Designing a minibinder against the bacterial hydrolase YdeN

The starting design is a 63-residue minibinder that lays two helices and their connecting loop against its target, the bacterial hydrolase YdeN.

Target sequence: MKASQLDILIIPGYKGSGPDHWQTRWERKLSTARRVEQAHWSKPVREEWVEKVEIAIAQATKPVFIIAHSLGVPTAIHAVARGAEKVRGAFFVAPPDVTNKKTCPKHLMTFGPYHCAKLPFPSVVVASRNDEFCQFSVAEKLSNDWGAFSVDAGQSGHINAESGHGPWPEGLMIFSHFLAKL

Starting design: SKMKKLIEFIKSLLKMIEEVLDQFLDDPKIDPEEFIELIISLTEIFPKQVKDKIKKLIEEEKK

Structure prediction before any mutation:
Amino acid sequence: MKASQLDILIIPGYKGSGPDHWQTRWERKLSTARRVEQAHWSKPVREEWVEKVEIAIAQATKPVFIIAHSLGVPTAIHAVARGAEKVRGAFFVAPPDVTNKKTCPKHLMTFGPYHCAKLPFPSVVVASRNDEFCQFSVAEKLSNDWGAFSVDAGQSGHINAESGHGPWPEGLMIFSHFLAKL
Amino acid sequence: SKMKKLIEFIKSLLKMIEEVLDQFLDDPKIDPEEFIELIISLTEIFPKQVKDKIKKLIEEEKK
Repeated sequence: MKASQLDILIIPGYKGSGPDHWQTRWERKLSTARRVEQAHWSKPVREEWVEKVEIAIAQATKPVFIIAHSLGVPTAIHAVARGAEKVRGAFFVAPPDVTNKKTCPKHLMTFGPYHCAKLPFPSVVVASRNDEFCQFSVAEKLSNDWGAFSVDAGQSGHINAESGHGPWPEGLMIFSHFLAKL
Repeated sequence: SKMKKLIEFIKSLLKMIEEVLDQFLDDPKIDPEEFIELIISLTEIFPKQVKDKIKKLIEEEKK
């Protein structure tokens, strides 16, 4: 499929995605992409965040494609667990380990545990070998649980603007290849 | 052979670049500044990926 045929939901993580973040740049490049807005990016409340995603999915008039980063990943998982009929696929980047006290701040842990059932749509998990919020083996387990295709991003930090992922051509290649196979 | 593996990698990389560009062919609201940034990024990534692949193939040969 082409991006123009999809209602693309951009789901940022904790503190949102600033102007240099790859999600913000993709939102500007993809005419059918729109951001799921949250009231308080630095004060995440799981039920509020999940409801915003559910509303965005319900408002879609095209098949939904999800692009989620960090805390946006468990948010999207909880939303689709309640209704995935409109969802055609998902691109999950750098999921945090929301059950690990040593790597996950307390306010992110309220988004745990992940729903571990196989997703009723194709998905990709892009994981970094040195993500401070998730061991690579945990991201691989999540990918297997969801029936997602796992992508090893190497030493890519948390795959955000701080780790150098503003212009992220490698990510666009993965995303575009995945869409071509839908 | 190592040369065959390198050629197949280059073909795959070019196909992935083509797939990125194809997302914008029919988009009526292309932002020209964002598109130029994309082209620059793809131009910069190609030689890096090829160099990294060559390094990997050389290291495999030493084993």

The binder's first helix rests Met16 and Val20 on a hydrophobic patch around the target's helical Met173, while Phe24 meets target Lys29 and Leu30. The loop hydrogen-bonds to target Ser31, and the second helix covers target Pro167 and Pro169.

All structures and outcomes here are computed rather than measured, so real binding may differ. Each trial mutates the incumbent, the best binder so far.

1. Does changing glutamate 19 to aspartate and isoleucine 45 to alanine tend to improve or spoil binding? It tends to improve predicted binding, and this variant becomes the incumbent. Asp19 keeps the hydrogen bond to target His177 but leaves Ala180, and Ala45 stays on target Pro169 but leaves Glu170. Binder Met16 now reaches target Ile174 and His177, and binder Ile17 reaches target Met173. Shorter side chains may let the helices settle closer, though neither mutation can be credited alone.

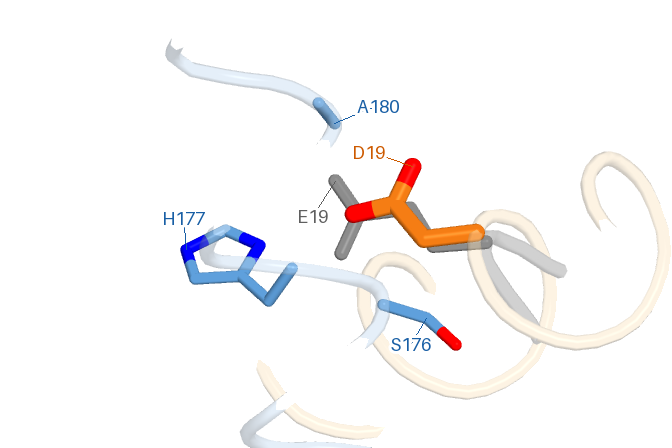
Glutamate 19 to aspartate, with the old side chain gray, the new one orange, and target Ser176, His177 and Ala180 blue. Dashes in these pictures mark polar contacts in a single prediction; only those that persist from model to model count as bonds in the text.

2. Could changing valine 20 to leucine and aspartate 27 to arginine boost affinity? No, predicted binding falls sharply, and the incumbent stays. Val20 sits against target Leu172, Met173 and Ser176, and Asp27 hydrogen-bonds to target Ser31, but the variant cannot be placed reliably. Leucine may crowd a snug site, or arginine may forfeit the hydrogen bond.

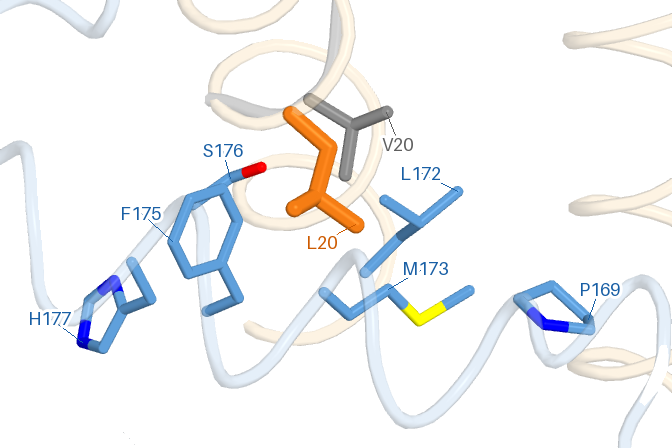
Valine 20 to leucine, overlaid on the incumbent's pose, near target Leu172, Met173 and Ser176.

3. What does changing glutamine 23 to arginine and leucine 42 to arginine do to binding? It greatly weakens modelled binding, so both are dropped. Gln23 hydrogen-bonds to the backbone of target Met1 and Ala3, and Leu42 leans on target Met173. The variant has no dependable binding arrangement, perhaps because a long, charged side chain fits one or both sites poorly.

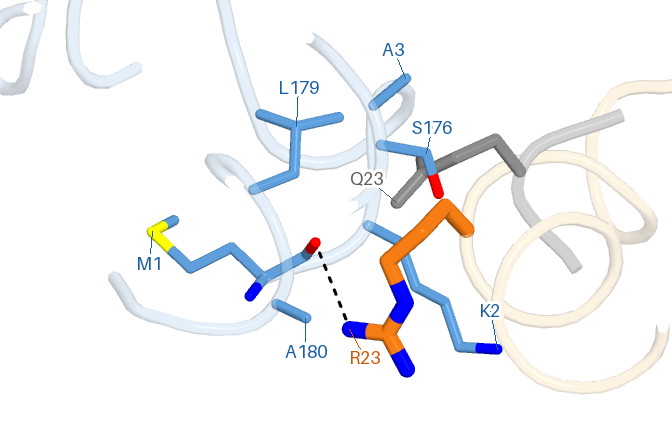
Glutamine 23 to arginine, near target Met1, Ala3, Ser176 and Leu179.

4. Is the variant with isoleucine 17 to valine and glutamine 23 to tyrosine predicted to bind more strongly? No, it is predicted to bind far more weakly, and the incumbent stands. Its position on the target becomes uncertain. Valine may thin Ile17's contact with target Met173, and a bulky tyrosine probably cannot reproduce Gln23's hydrogen bonds to the target backbone.

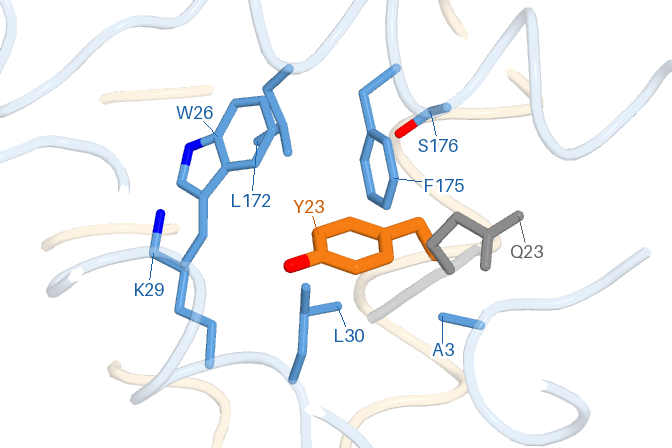
Glutamine 23 to tyrosine, near target Ala3, Trp26, Leu30 and Phe175.

5. With aspartate 27 changed to glutamate, does the binder become less sticky toward the target? No, it is predicted to become stickier, and it takes over as incumbent. Glu27 keeps the hydrogen bond to target Ser31, bonds to that residue's backbone too, and lies against target Leu30. Binder Pro28 and Ile30 gain contact with target Ser31 and Lys29, respectively. The extra reach seems to seat the loop better, outweighing the lost salt bridge between binder Glu34 and target Lys29.

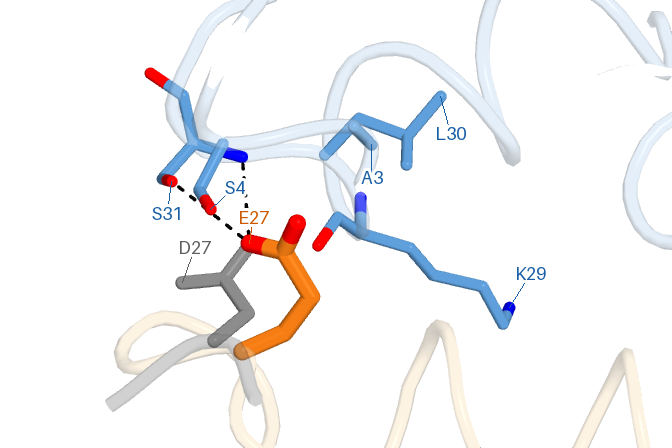
Aspartate 27 to glutamate, near target Lys29, Leu30 and Ser31.

6. Does changing leucine 13 to valine, serine 41 to methionine and glutamine 49 to methionine improve or spoil binding? It improves computed binding, and all three pass into the new incumbent. Ser41 only brushes target Pro169, whereas Met41 covers it and Pro167. Gln49 skims target Glu170, whereas Met49 rests on it and Met173. Position 13 grazes target Met173 either way, and binder Met16 loses target Ile174. The flexible, nonpolar methionines plausibly bury more surface, but this trial does not separate the mutations.

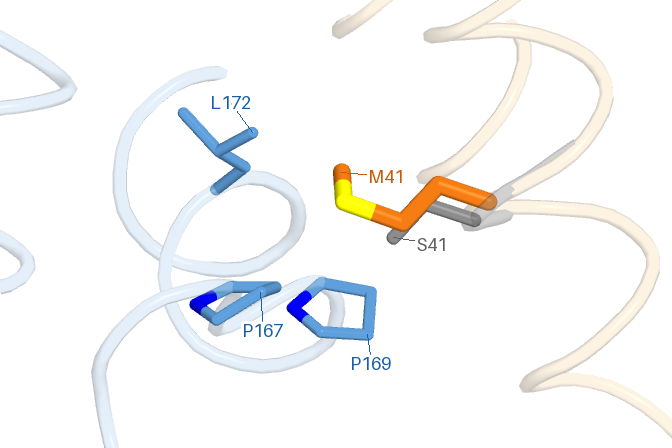
Serine 41 to methionine, near target Pro167, Pro169 and Leu172.

7. Could changing lysine 48 to arginine and aspartate 52 to lysine boost affinity? No, binding is expected to stay level, and the incumbent remains. Neither original residue holds a lasting contact. Arg48 only grazes target Pro169 and Glu170, and Lys52 stays free, so both seem peripheral.

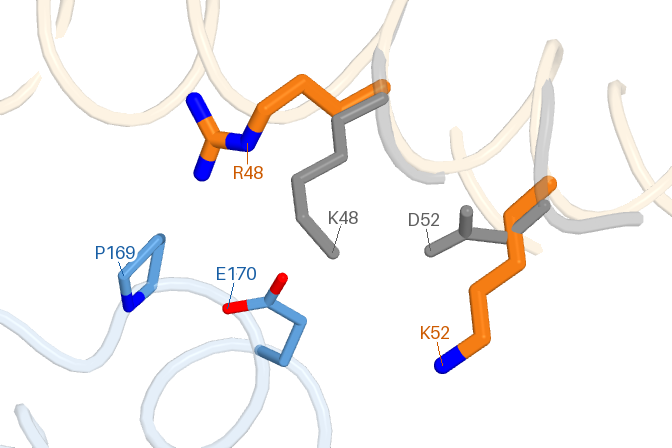
Lysine 48 to arginine and aspartate 52 to lysine, with target Pro169 and Glu170.

8. What does changing valine 20 to threonine do to binding? Nothing notable: predicted binding holds steady, and the mutation is not kept. Thr20, similar in shape but more polar, retains target Leu172 and Ser176 while losing Met173. Binder Asp19 also loses target Ser176. New contacts may compensate, as binder Met16 regains target Ile174 and binder Lys56 forms a salt bridge with target Asp152.

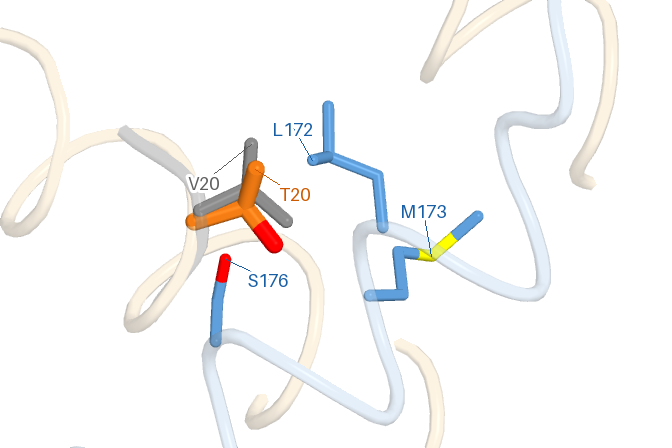
Valine 20 to threonine, near target Leu172, Met173 and Ser176.

9. Is the variant with valine 20 to threonine, glutamate 44 to proline and aspartate 52 to lysine predicted to bind more strongly? No, it is predicted to bind more weakly and is set aside. Thr20 behaves as before, Lys52 brushes target Ala153 and Gly154, and position 44 has no stable contact in either form. The second helix even gains contacts with target Pro169 and Glu170, so contacts do not readily explain the decline. Proline, which lacks a backbone amide hydrogen, may destabilize that helix.

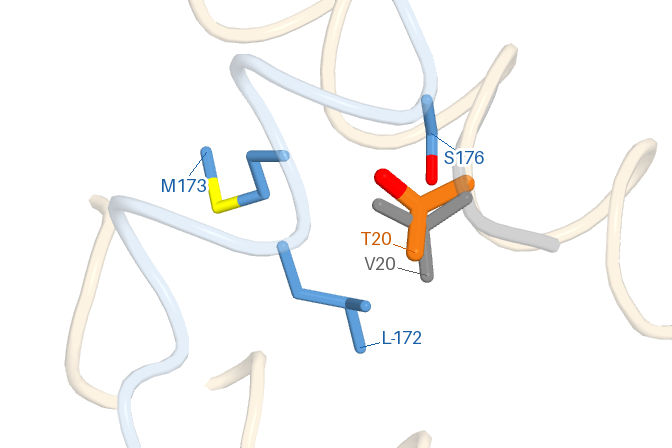
Valine 20 to threonine, beside target Leu172, Met173 and Ser176.

10. With glutamine 23 changed to asparagine and leucine 42 to alanine, does the binder become less sticky? Yes, it is modelled as less sticky, so the incumbent holds. Asn23 still bonds to the backbone of target Ala3 but loses Met1, Lys2, Ser176 and Leu179, and binder Asp22 loses its backbone hydrogen bond to target Lys2. Ala42 only skims target Pro169 and Met173, where leucine lies firmly against the latter. Either replacement may be too short.

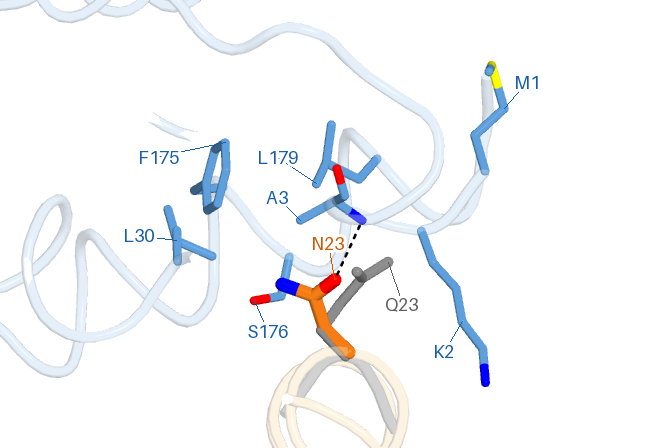
Glutamine 23 to asparagine, near target Met1, Lys2, Ala3 and Ser176.

11. Does changing aspartate 19 to glutamate, phenylalanine 24 to lysine and aspartate 26 to glutamate improve or spoil binding? It badly spoils predicted binding, and none is kept. No trustworthy placement emerges. In the incumbent, Asp19 bonds to target His177, Asp26 has no regular partner, and Phe24 nestles among target Lys29, Leu30 and Leu172. Since the starting design accommodates Glu19, the likeliest cause is a charge replacing the ring in that largely nonpolar site.

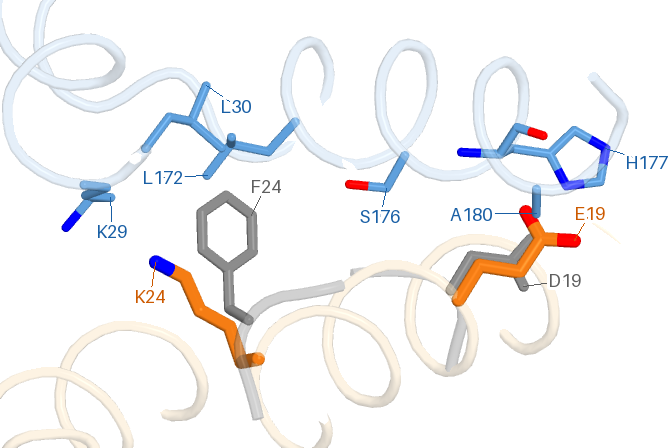
Phenylalanine 24 to lysine and aspartate 19 to glutamate, overlaid on the incumbent's pose, near target Lys29, Leu30, Leu172 and His177.

12. Could changing aspartate 52 to lysine alone boost affinity? No, computed binding stays level, leaving the incumbent in place. Neither side chain engages the target consistently, which probably explains why reversing the charge matters little.

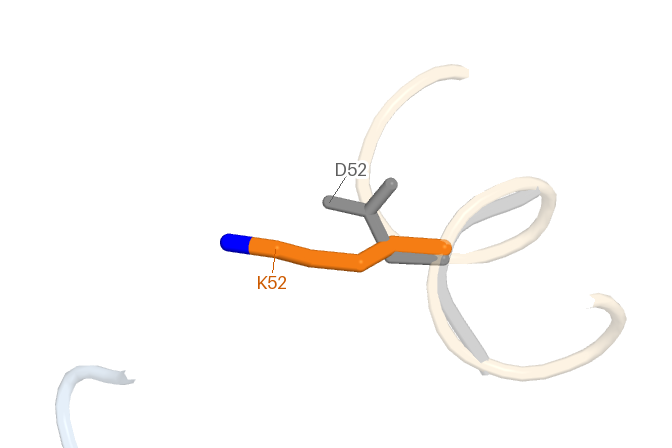
Aspartate 52 to lysine, with no target residue close enough to draw.

13. What does changing methionine 49 to arginine do to binding? It weakens predicted binding severely, so methionine stays. Met49 lies against target Glu170 and Met173, whereas Arg49 hardly meets either, and the binder shifts position. The site appears to reward nonpolar contact despite the nearby negative charge.

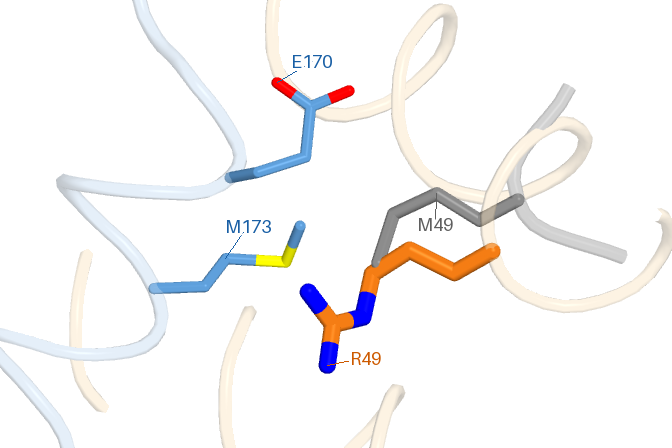
Methionine 49 to arginine, near target Glu170 and Met173.

14. Is the variant with only lysine 48 to arginine predicted to bind more strongly? No, the prediction is comparable, and the incumbent is retained. Arg48 forms a salt bridge with target Glu170, where Lys48 has no lasting partner. Such a pairing at the rim may add little because water competes for both charges.

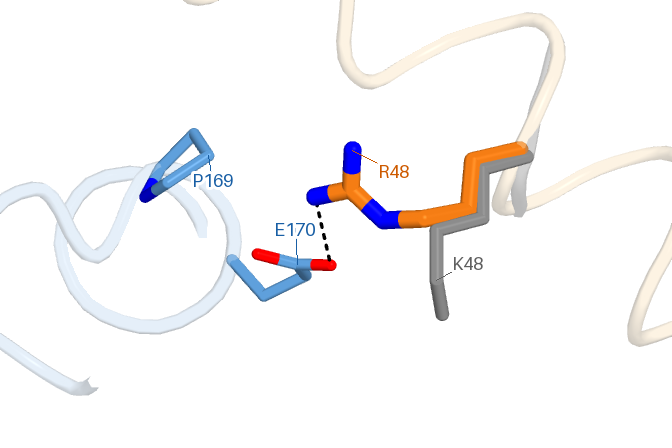
Lysine 48 to arginine, near target Pro169 and Glu170.

15. With aspartate 19 changed to serine and aspartate 22 to glutamate, does the binder become less sticky? No, it is expected to be about equally sticky, and the incumbent is unchanged. Ser19 preserves the contacts with target Ser176 and His177, including the hydrogen bond to the histidine. Glu22 keeps the hydrogen bond to target Lys2, which involves backbone and may therefore tolerate the swap.

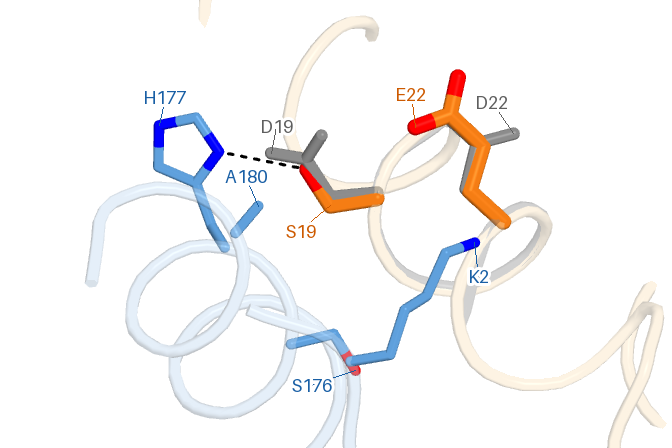
Aspartate 19 to serine and aspartate 22 to glutamate, near target Lys2, Ser176 and His177.

The best design overall comes from trial 6 and carries Val13, Asp19, Glu27, Met41, Ala45 and Met49. It is predicted to bind far better than the starting design, and its interface is modelled with confidence.

Final design: SKMKKLIEFIKSVLKMIEDVLDQFLDEPKIDPEEFIELIIMLTEAFPKMVKDKIKKLIEEEKK

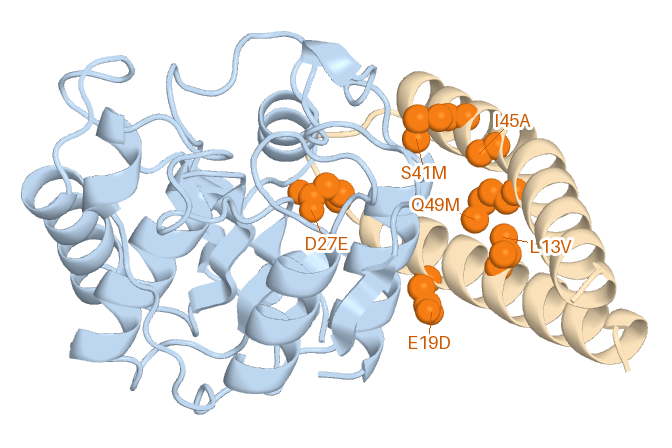
The final complex, with the target pale blue, the binder pale orange and side chains that differ from the start as orange spheres.

The predictions favor a binder that covers target Pro167, Pro169, Leu172 and Met173 with nonpolar side chains: Met16, Ile17 and a compact Val20 from the first helix, and Met41, Leu42, a small Ala45 and Met49 from the second. Threonine is tolerated at position 20, and the binder's aromatic Phe24 extends this surface to target Leu30.

Around that core, they favor hydrogen-bonding side chains of suitable length: aspartate or serine at 19 for target His177, glutamine at 23 for the target's N-terminal backbone, and glutamate at 27 for target Ser31. The changes tried at binder positions 48 and 52 offer little. The clearest thing to avoid is arginine at binder position 49. Combined mutations also argue, less directly, against positive charges at 23, 24, 27 and 42, extra bulk at 20 or 23, shorter side chains at 23 or 42, and proline within the second helix.